The target is the ATP-dependent Clp protease adapter protein ClpS from Rhodovibrio.

Target sequence: MNEDIVTPKTDASSKTARPRMYKVLLHNDDYTPREFVVAVLYSVFGMHESKAYSVMMTAHQQGTALVAVYAKDIAETKAQEACDMARQEGHPLMLSTEPDT

Starting antibody Fv, numbered sequentially along each chain: VH: EVQLVQSGAEVKKPGESLKISCKGSGYDFDDYAIGWVRQMPGKGLEWMGIIFTFVSYARYSPSFQGQVTISADKSISTAYLQWSSLKASDTAMYYCARIDVDLGGHALDIWGQGTMVTVSS VL: DIQMTQSPSTLSASVGDRVTITCRASQSVSDYLAWYQQRPGKAPKLLIYKASNLHSGVPSRFSGSGSGTEFTLTISSLQPDDFATYYCQHNRLGKGGMTFGQGTKVEIK

Modelled complex:
């Protein structure tokens, strides 16, 4: 059914269609249990065990770790979901967003 | 075949303890969380809580916090729901279900057959 | 907790009818919304995840839409196997429990 006639388009439309991307950062703290951090990375960010552990350890060693990059609204929603999980358990875990470049 | 197989029906008296099981097969148990859902006779579905099997970390719905214990033994691919002292109001069907974060959320993609728990004098 | 309210609670319909069920959340759940079907005496079955994605093996007559606080499940042409109870559930783990709607029973007219 789809009769696709490909018409070349100018670059102008593609340049205006690119959303600004945002980093989600995990911040180290001394109080949040490691098991909880891994559970958050799994459930909110879809990281399986080895990746979740790697990101957690990077935050431990470097103070922060890059979790993911998304469009602004998705990045903010996911960071807030993770923080909401933490507050419900009484943990100080912090995730933040900032522009990517 | 991805399956969750639950332990059989239970008939108990108030005050007794109970631990029911949910065994996963056909997939890597450690890659997926397990949720528990209650359905009282003739009623709708109620979310109870989740176990992140690979770290054995459980979170509970506020209504069920302190009422049950959710646990897992990943060496035998099994999650558990446990009461230390049953009440007649615990009479219900209990389902376990798998959560697959690769679906982009916490949707319950595979369900066990249910365990009927009846608590009566 | 986020409250999930379904409407209608009960719906009578005939084979071939278009059926629409609405689910409303007390606060935004973005697109973290799933729909389940439960036939009498059976375990629930996932139909739709992330508001609009059809789960593997679910017939194409089922569709979901919505975002934020208002969602719909549509059955384009009701079949005999579709007489069941349908539940929505939000999947925002950071907002307390992942609560279900109260259910919508679809009965034969």
């Amino acid at each position: 059914m789809n009769e696709d006639i490909v018409t070349p388009k100018t670059d102008a439309s593609s340049k205006t269609a690119r959303p600004r991307m945002y980093k989600v950062l995990l911040h180290n703290d001394d109080y949040t249990p490691r098991e909880f951090v891994v559970a958050v990375l799994y459930s909110v960010f879809g990281m399986h065990e080895s990746k979740a552990y790697s990101v957690m350890m990077t935050a431990h060693q470097q103070g922060t770790a890059l979790v993911a990059v998304y469009a602004k609204d998705i990045a903010e929603t996911k960071a807030q979901e993770a923080c909401d999980m933490a507050r419900q358990e009484g943990h100080p875990l912090m995730l933040s967003t900032e522009p990517d470049t | 075949e991805v399956q969750l197989v639950q332990s059989g029906a239970e008939v108990k008296k108030p005050g007794e303890s109970l631990k029911i099981s949910c065994k996963g097969s056909g997939y890597d148990f450690d890659d997926y969380a397990i949720g528990w859902v209650r359905q009282m006779p003739g009623k709708g579905l109620e979310w109870m809580g989740i176990i992140f099997t690979f770290v054995s970390y459980a979170r509970y719905s506020p209504s069920f916090q302190g009422q049950v214990t959710i646990s897992a033994d990943k060496s035998i691919s099994t999650a558990y729901l446990q009461w230390s002292s049953l009440k007649a109001s615990d009479t219900a069907m209990y389902y376990c279900a798998r959560i697959d974060v690769d679906l982009g959320g916490h949707a319950l993609d595979i369900w066990g057959q249910g365990t009927m728990v009846t608590v009566s004098s | 907790d986020i409250q999930m309210t379904q409407s209608p609670s009960t719906l009578s319909a005939s084979v071939g009818d278009r059926v629409t069920i609405t689910c409303r959340a007390s606060q935004s759940v973005s697109d973290y919304l799933a729909w389940y079907q439960q036939r009498p005496g059976k375990a629930p079955k996932l139909l739709i995840y992330k508001a609009s994605n059809l789960h593997s093996g679910v017939p194409s007559r089922f569709s979901g839409s919505g975002s934020g606080t208002e969602f719909t499940l549509t059955i384009s042409s009701l079949q005999p196997d579709d007489f069941a109870t349908y539940y929505c559930q939000h999947n925002r783990l950071g907002k307390g429990g992942m609560t279900f709607g109260q259910g919508t029973k679809v009965e034969i007219k």

None of these binders has been made or assayed, so all structures and effects on binding are predictions.

## Design 1

The edit L:G94A adds a methyl group in CDR-L3 (L: and H: mark the binder's light and heavy chains; target residues have no prefix). L:Gly94 hydrogen-bonds through its backbone to Glu81 and Gln88.

Predicted affinity increases greatly, and this becomes the working design. The alanine only grazes Ser43, Val44, Glu81 and Met85, but the binder shifts, bringing H:Tyr32 onto His48 and H:Asp31 to Ser50. Alanine may help by restricting a flexible loop.

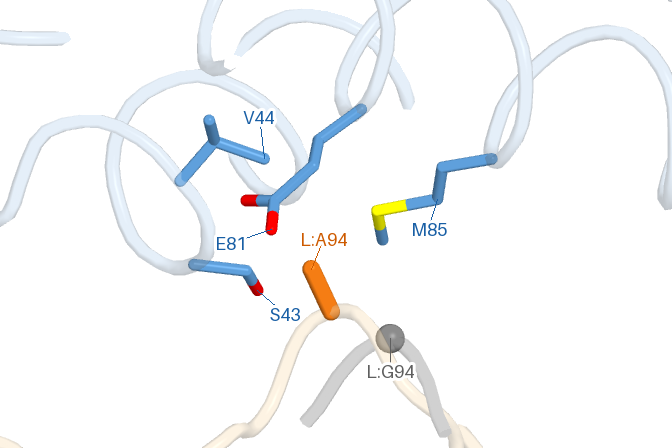
L:G94A beside Ser43, Val44, Glu81 and Met85, with the old residue gray, the new one orange and target residues blue. These views use one predicted model apiece and draw its polar contacts as dashes; the text counts only contacts that most of the models share.

## Design 2

H:D31L, H:V55R and H:H106A alter all three heavy-chain CDRs. H:Asp31 hydrogen-bonds to His48 and Ser50, H:Val55 rests against Glu35 and Val38, and H:His106 touches Ser43 and bonds to the Tyr42 backbone.

The predicted effect is strongly negative, and the edits are dropped. No reliable binding arrangement emerges. Lost hydrogen bonds are a plausible cause, but no single edit can be blamed.

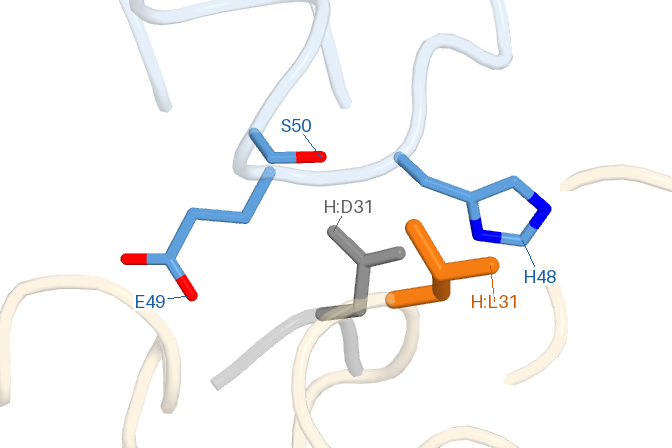
H:D31L near His48, Glu49 and Ser50.

## Design 3

H:Y57M is paired with L:L93V. In CDR-H2, H:Tyr57 covers Glu35, Phe36 and Ala39 on a target helix, while L:Leu93 meets Tyr42 and Ser43.

The pair is predicted to be tolerated, without benefit, and is not kept. In a shifted pose, methionine touches only Phe36, and valine touches Ser43 and Met85. The aromatic ring at H:57 appears dispensable.

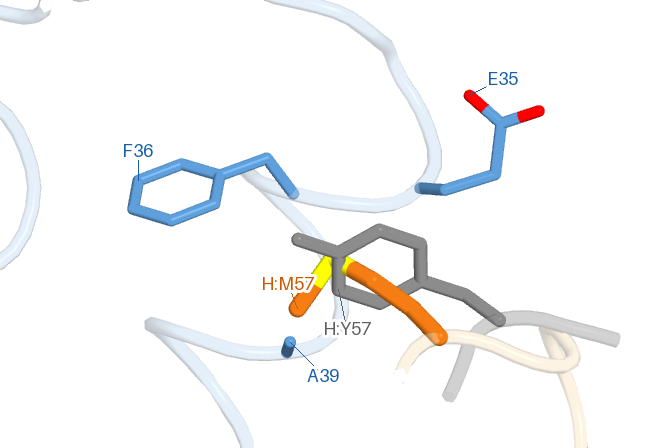
H:Y57M with Glu35, Phe36 and Ala39.

## Design 4

H:Y57Q puts an amide where tyrosine lies across Glu35, Phe36 and Ala39. H:D102R reverses the charge of a CDR-H3 residue that hydrogen-bonds to His48.

Together they are predicted to destabilize the complex severely, and both are discarded. The binder cannot be placed with confidence. One likely problem is that arginine's side chain cannot replace aspartate's as a hydrogen-bond acceptor, although glutamine may also contribute.

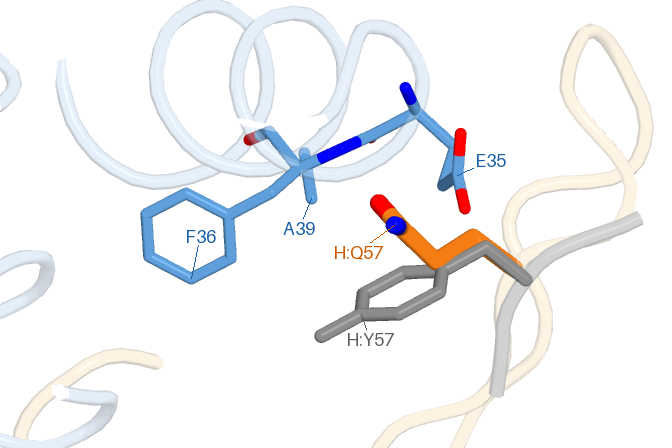
H:Y57Q beside Glu35, Phe36 and Ala39.

## Design 5

This design combines H:D31Q, H:Y57F and H:V101L. H:Asp31 engages His48 and Ser50, H:Tyr57 covers the patch around Phe36, and H:Val101 in CDR-H3 sits against Tyr42, Gly46 and His48.

Predicted affinity decreases sharply, so the working design stands. There is no dependable pose to inspect. The longer side chains at H:31 or H:101 may fit poorly, but the three effects cannot be separated.

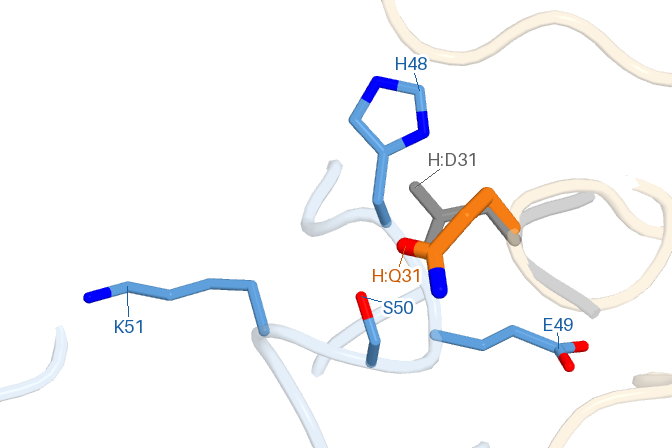
H:D31Q with His48, Glu49, Ser50 and Lys51.

## Design 6

H:Y57L replaces the ring over Glu35, Phe36 and Ala39 with an aliphatic group. L:G96K adds a positive charge where glycine has no consistent target contact.

The modelled interaction gets stronger, and both edits join the working design. Leucine rests on Phe36, and lysine brushes Gln88 and Glu89. H:Phe54 regains Val38 and Tyr42, but it also does so in Design 3, with no net benefit. Leucine's fit, lysine's attraction to an acidic patch, or both may explain the gain.

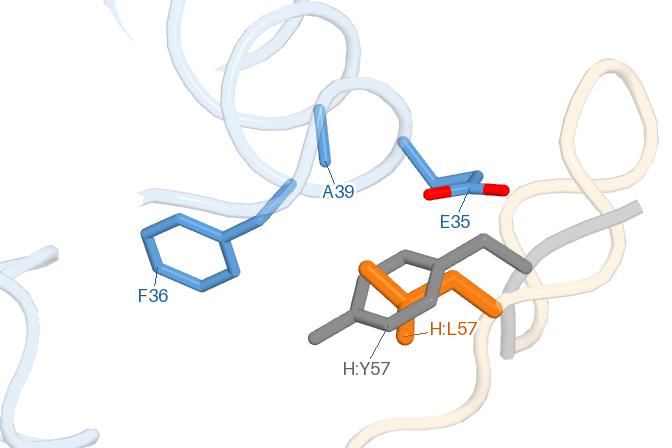
H:Y57L near Glu35, Phe36 and Ala39.

## Design 7

H:V101I adds one carbon to the valine touching Tyr42 and Gly46. H:D102N neutralizes the aspartate bonded to His48.

The pair is predicted to be highly damaging and is rejected. No convincing complex forms in the model. That such conservative edits cost so much suggests that this part of the target is strict about shape, charge or both.

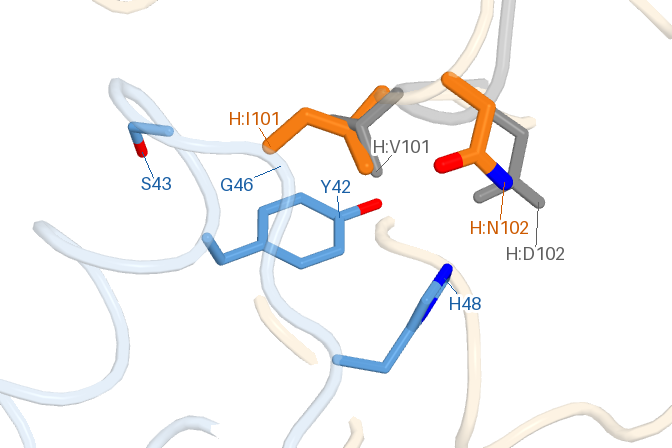
H:V101I and H:D102N with Tyr42, Ser43, Gly46 and His48.

## Design 8

H:F52Y adds a hydroxyl to the CDR-H2 ring lying against Ala39 and Tyr42. L:A94G removes the methyl group from a residue that now contacts Glu81 and Met85.

The predicted effect is negative, and neither edit is kept. Tyrosine retains the ring's contacts and hydrogen-bonds to Ser43, while the glycine backbone bonds to Glu81. Design 1 makes the loss of alanine the likelier cause. New hydrogen bonds evidently do not guarantee a predicted gain.

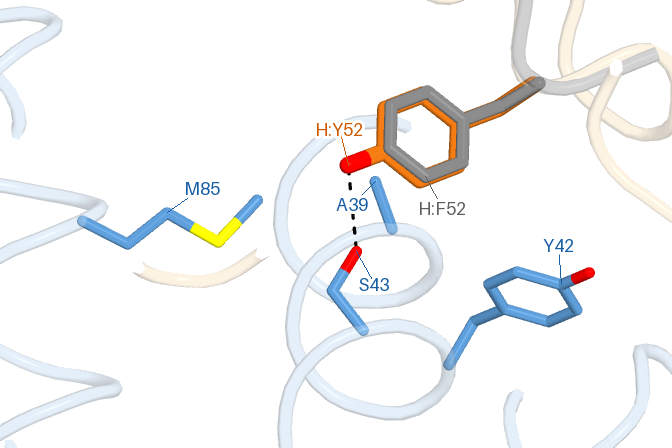
H:F52Y among Ala39, Tyr42, Ser43 and Met85.

## Design 9

The edits are H:Y32F and H:V101M. H:Tyr32 in CDR-H1 leans on His48, and H:Val101 on Tyr42 and Gly46.

The modelled interaction gets much weaker, leaving the working design unchanged. Phenylalanine leaves His48 and makes a backbone hydrogen bond to Tyr42, methionine trades Gly46 for Ser43, and H:Asp31 loses its bond to His48. A looser hold on the target loop carrying Gly46 and His48 is the probable reason.

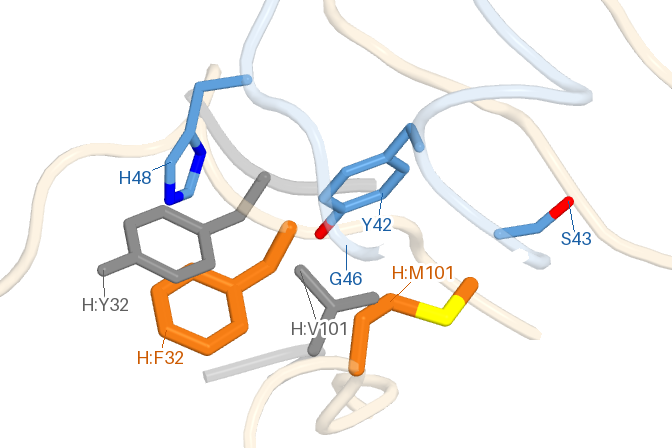
H:V101M and H:Y32F near Tyr42, Ser43, Gly46 and His48.

## Design 10

The single edit H:L57F puts an aromatic ring in place of the leucine touching Phe36.

Predicted affinity decreases, so leucine stays. Phenylalanine reaches Ala39 and Glu89 as well as Phe36, so lost contacts do not explain the result. Perhaps the rigid ring fits less comfortably or shields Glu89 from water.

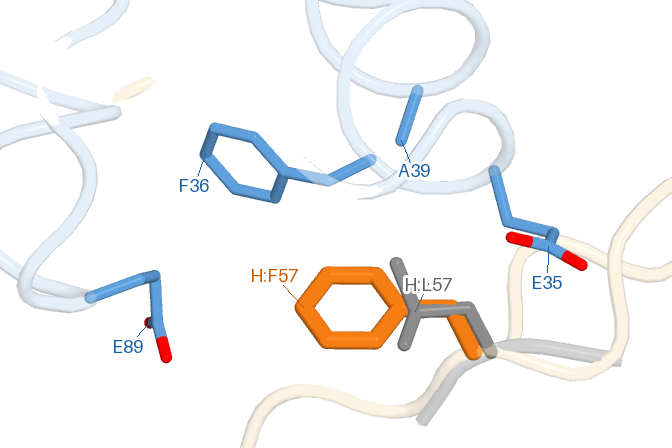
H:L57F with Glu35, Phe36, Ala39 and Glu89.

## Design 11

H:R59H accompanies H:V101Y. H:Arg59 in CDR-H2 lies along Met85, hydrogen-bonds to Gln88 and forms a salt bridge with Glu89. H:Val101 contacts Tyr42 and Gly46.

The combination is predicted to destabilize the complex greatly and is set aside. Its binding geometry is uncertain. Tyrosine may be too bulky for the valine's site, consistent with the other enlargements there, though the histidine's role is unresolved.

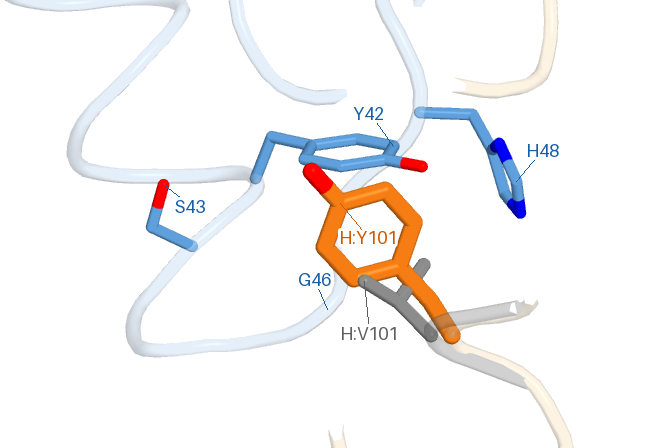
H:V101Y beside Tyr42, Ser43, Gly46 and His48.

## Design 12

Here the edits are H:V55F, H:I99V and L:L93Y. H:Val55 touches Glu35 and Val38, the H:Ile99 backbone bonds to Tyr42, and L:Leu93 meets Tyr42 and Ser43.

Predicted affinity is essentially unchanged, and the edits are not adopted. Phenylalanine additionally reaches Arg34 and Tyr53, valine keeps the backbone bond, and tyrosine moves to Met85. Meanwhile, H:Phe54 loses Val38 and Tyr42, and H:Leu57 loses Phe36, so gains and losses may cancel.

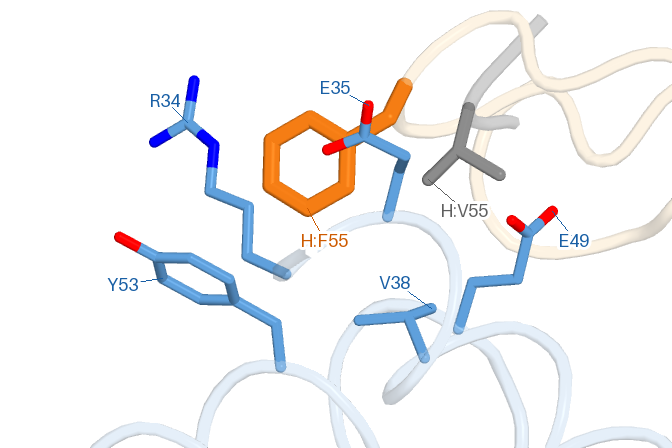
H:V55F among Arg34, Glu35, Val38, Glu49 and Tyr53.

## Design 13

H:F52D exchanges the ring against Ala39 and Tyr42 for a short acidic side chain.

The edit is predicted to be very damaging, and phenylalanine is retained. The model yields no trustworthy pose. Aspartate probably both removes hydrophobic packing and places a charge where shedding water is costly.

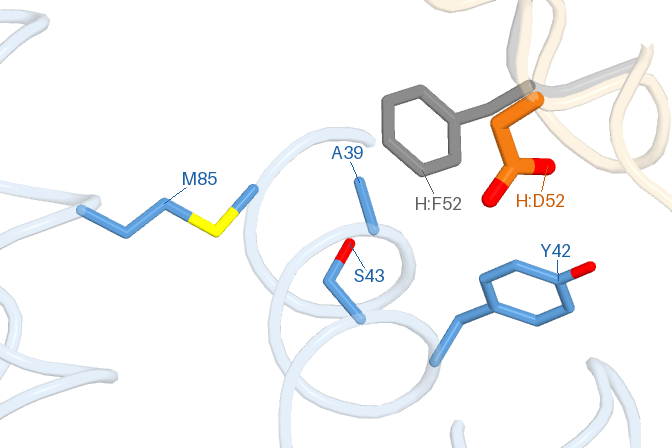
H:F52D with Ala39, Tyr42, Ser43 and Met85.

## Design 14

H:D102G removes the side chain that hydrogen-bonds to His48.

Predicted affinity decreases steeply, and the working design keeps its aspartate. No well-defined complex remains. Because this edit stands alone, it isolates the importance of H:Asp102. Together with the arginine and asparagine variants, it suggests a need for a carboxylate near His48, though glycine may also loosen the loop.

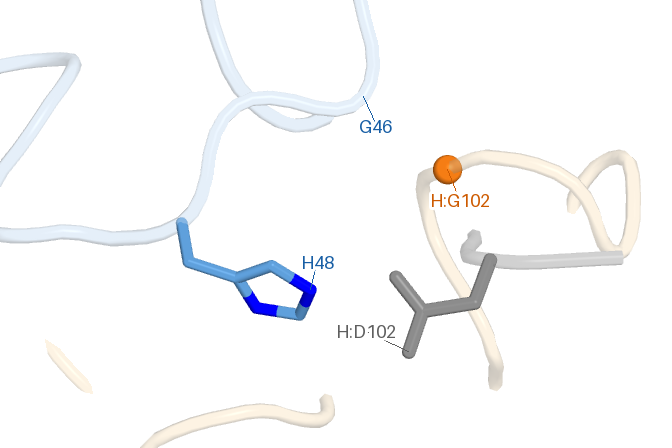
H:D102G near Gly46 and His48.

## Design 15

H:R59E reverses the charge of the residue that touches Met85, bonds to Gln88 and pairs with Glu89.

The predicted effect is neutral, and arginine stays. Glutamate makes only a glancing contact with Phe36, while H:Asp31 exchanges its bond to His48 for bonds to Glu49 and Ser50. Either this rearrangement compensates or the salt bridge contributes little.

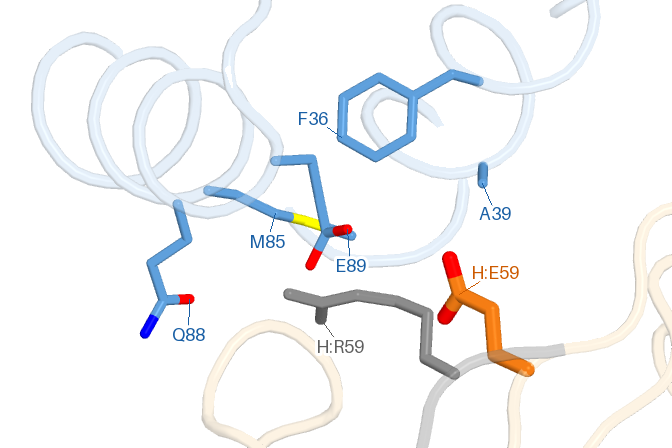
H:R59E with Phe36, Ala39, Met85, Gln88 and Glu89.

## Design 16

H:H106N is combined with L:R92L and L:L93P. H:His106 hydrogen-bonds to the Ser43 backbone, L:Arg92 forms a salt bridge with Glu81, and L:Leu93 contacts Tyr42 and Ser43.

The set is predicted to be advantageous and enters the working design. Asparagine preserves the hydrogen bond, leucine only skims Glu81, and proline settles against Ser43 and Val44. Proline may stiffen CDR-L3 in a useful shape, but the gain belongs to the three edits together.

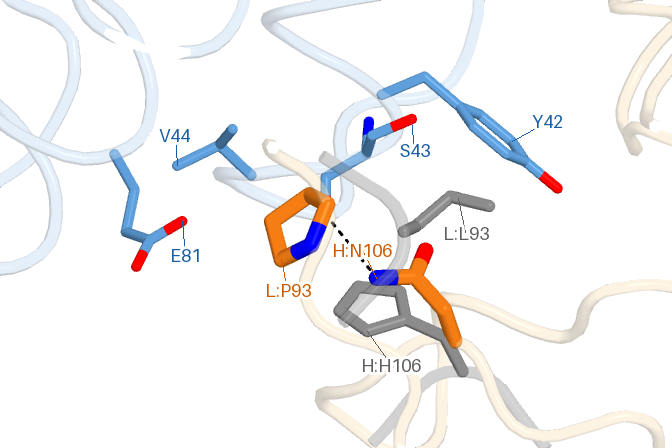
L:L93P and H:H106N beside Tyr42, Ser43, Val44 and Glu81.

## The resulting binder

Design 16 is the best overall, with predicted affinity far above that of the starting antibody. It carries H:Y57L, H:H106N, L:R92L, L:L93P, L:G94A and L:G96K.

Final sequence: VH: EVQLVQSGAEVKKPGESLKISCKGSGYDFDDYAIGWVRQMPGKGLEWMGIIFTFVSLARYSPSFQGQVTISADKSISTAYLQWSSLKASDTAMYYCARIDVDLGGNALDIWGQGTMVTVSS VL: DIQMTQSPSTLSASVGDRVTITCRASQSVSDYLAWYQQRPGKAPKLLIYKASNLHSGVPSRFSGSGSGTEFTLTISSLQPDDFATYYCQHNLPAKKGMTFGQGTKVEIK

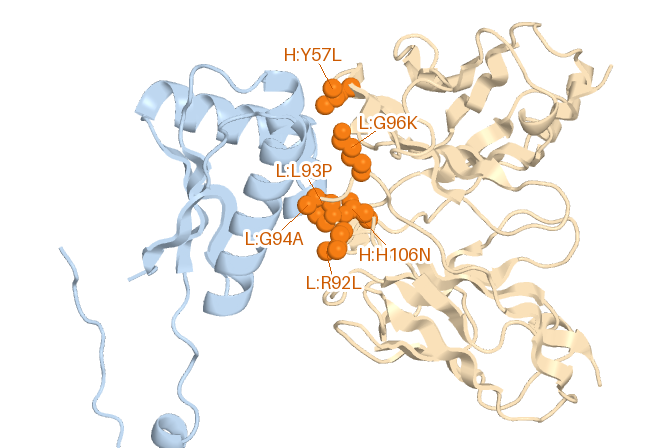
The final complex, with the target pale blue, the binder pale orange and side chains that differ from the start as orange spheres.

The predictions favor a binder that holds the helix around Tyr42 and the adjoining loop at Gly46 and His48. The clearest preferences are an aromatic ring at H:52, against Ala39 and Tyr42, and aspartate at H:102, facing His48. A compact valine also appears preferable at H:101, although it is never edited alone.

Toward Asp84 and Met85, the predictions favor alanine at L:94, and beside Phe36 they favor leucine over phenylalanine at H:57. Leucine at L:92, proline at L:93, asparagine at H:106 and lysine at L:96, which pairs with Glu89 in the final model, have support only in combination. The salt bridges from H:59 and L:92 appear dispensable.

The predictions argue against a short acidic residue at H:52, extra bulk at H:101, loss of the carboxylate at H:102 and a return to glycine at L:94.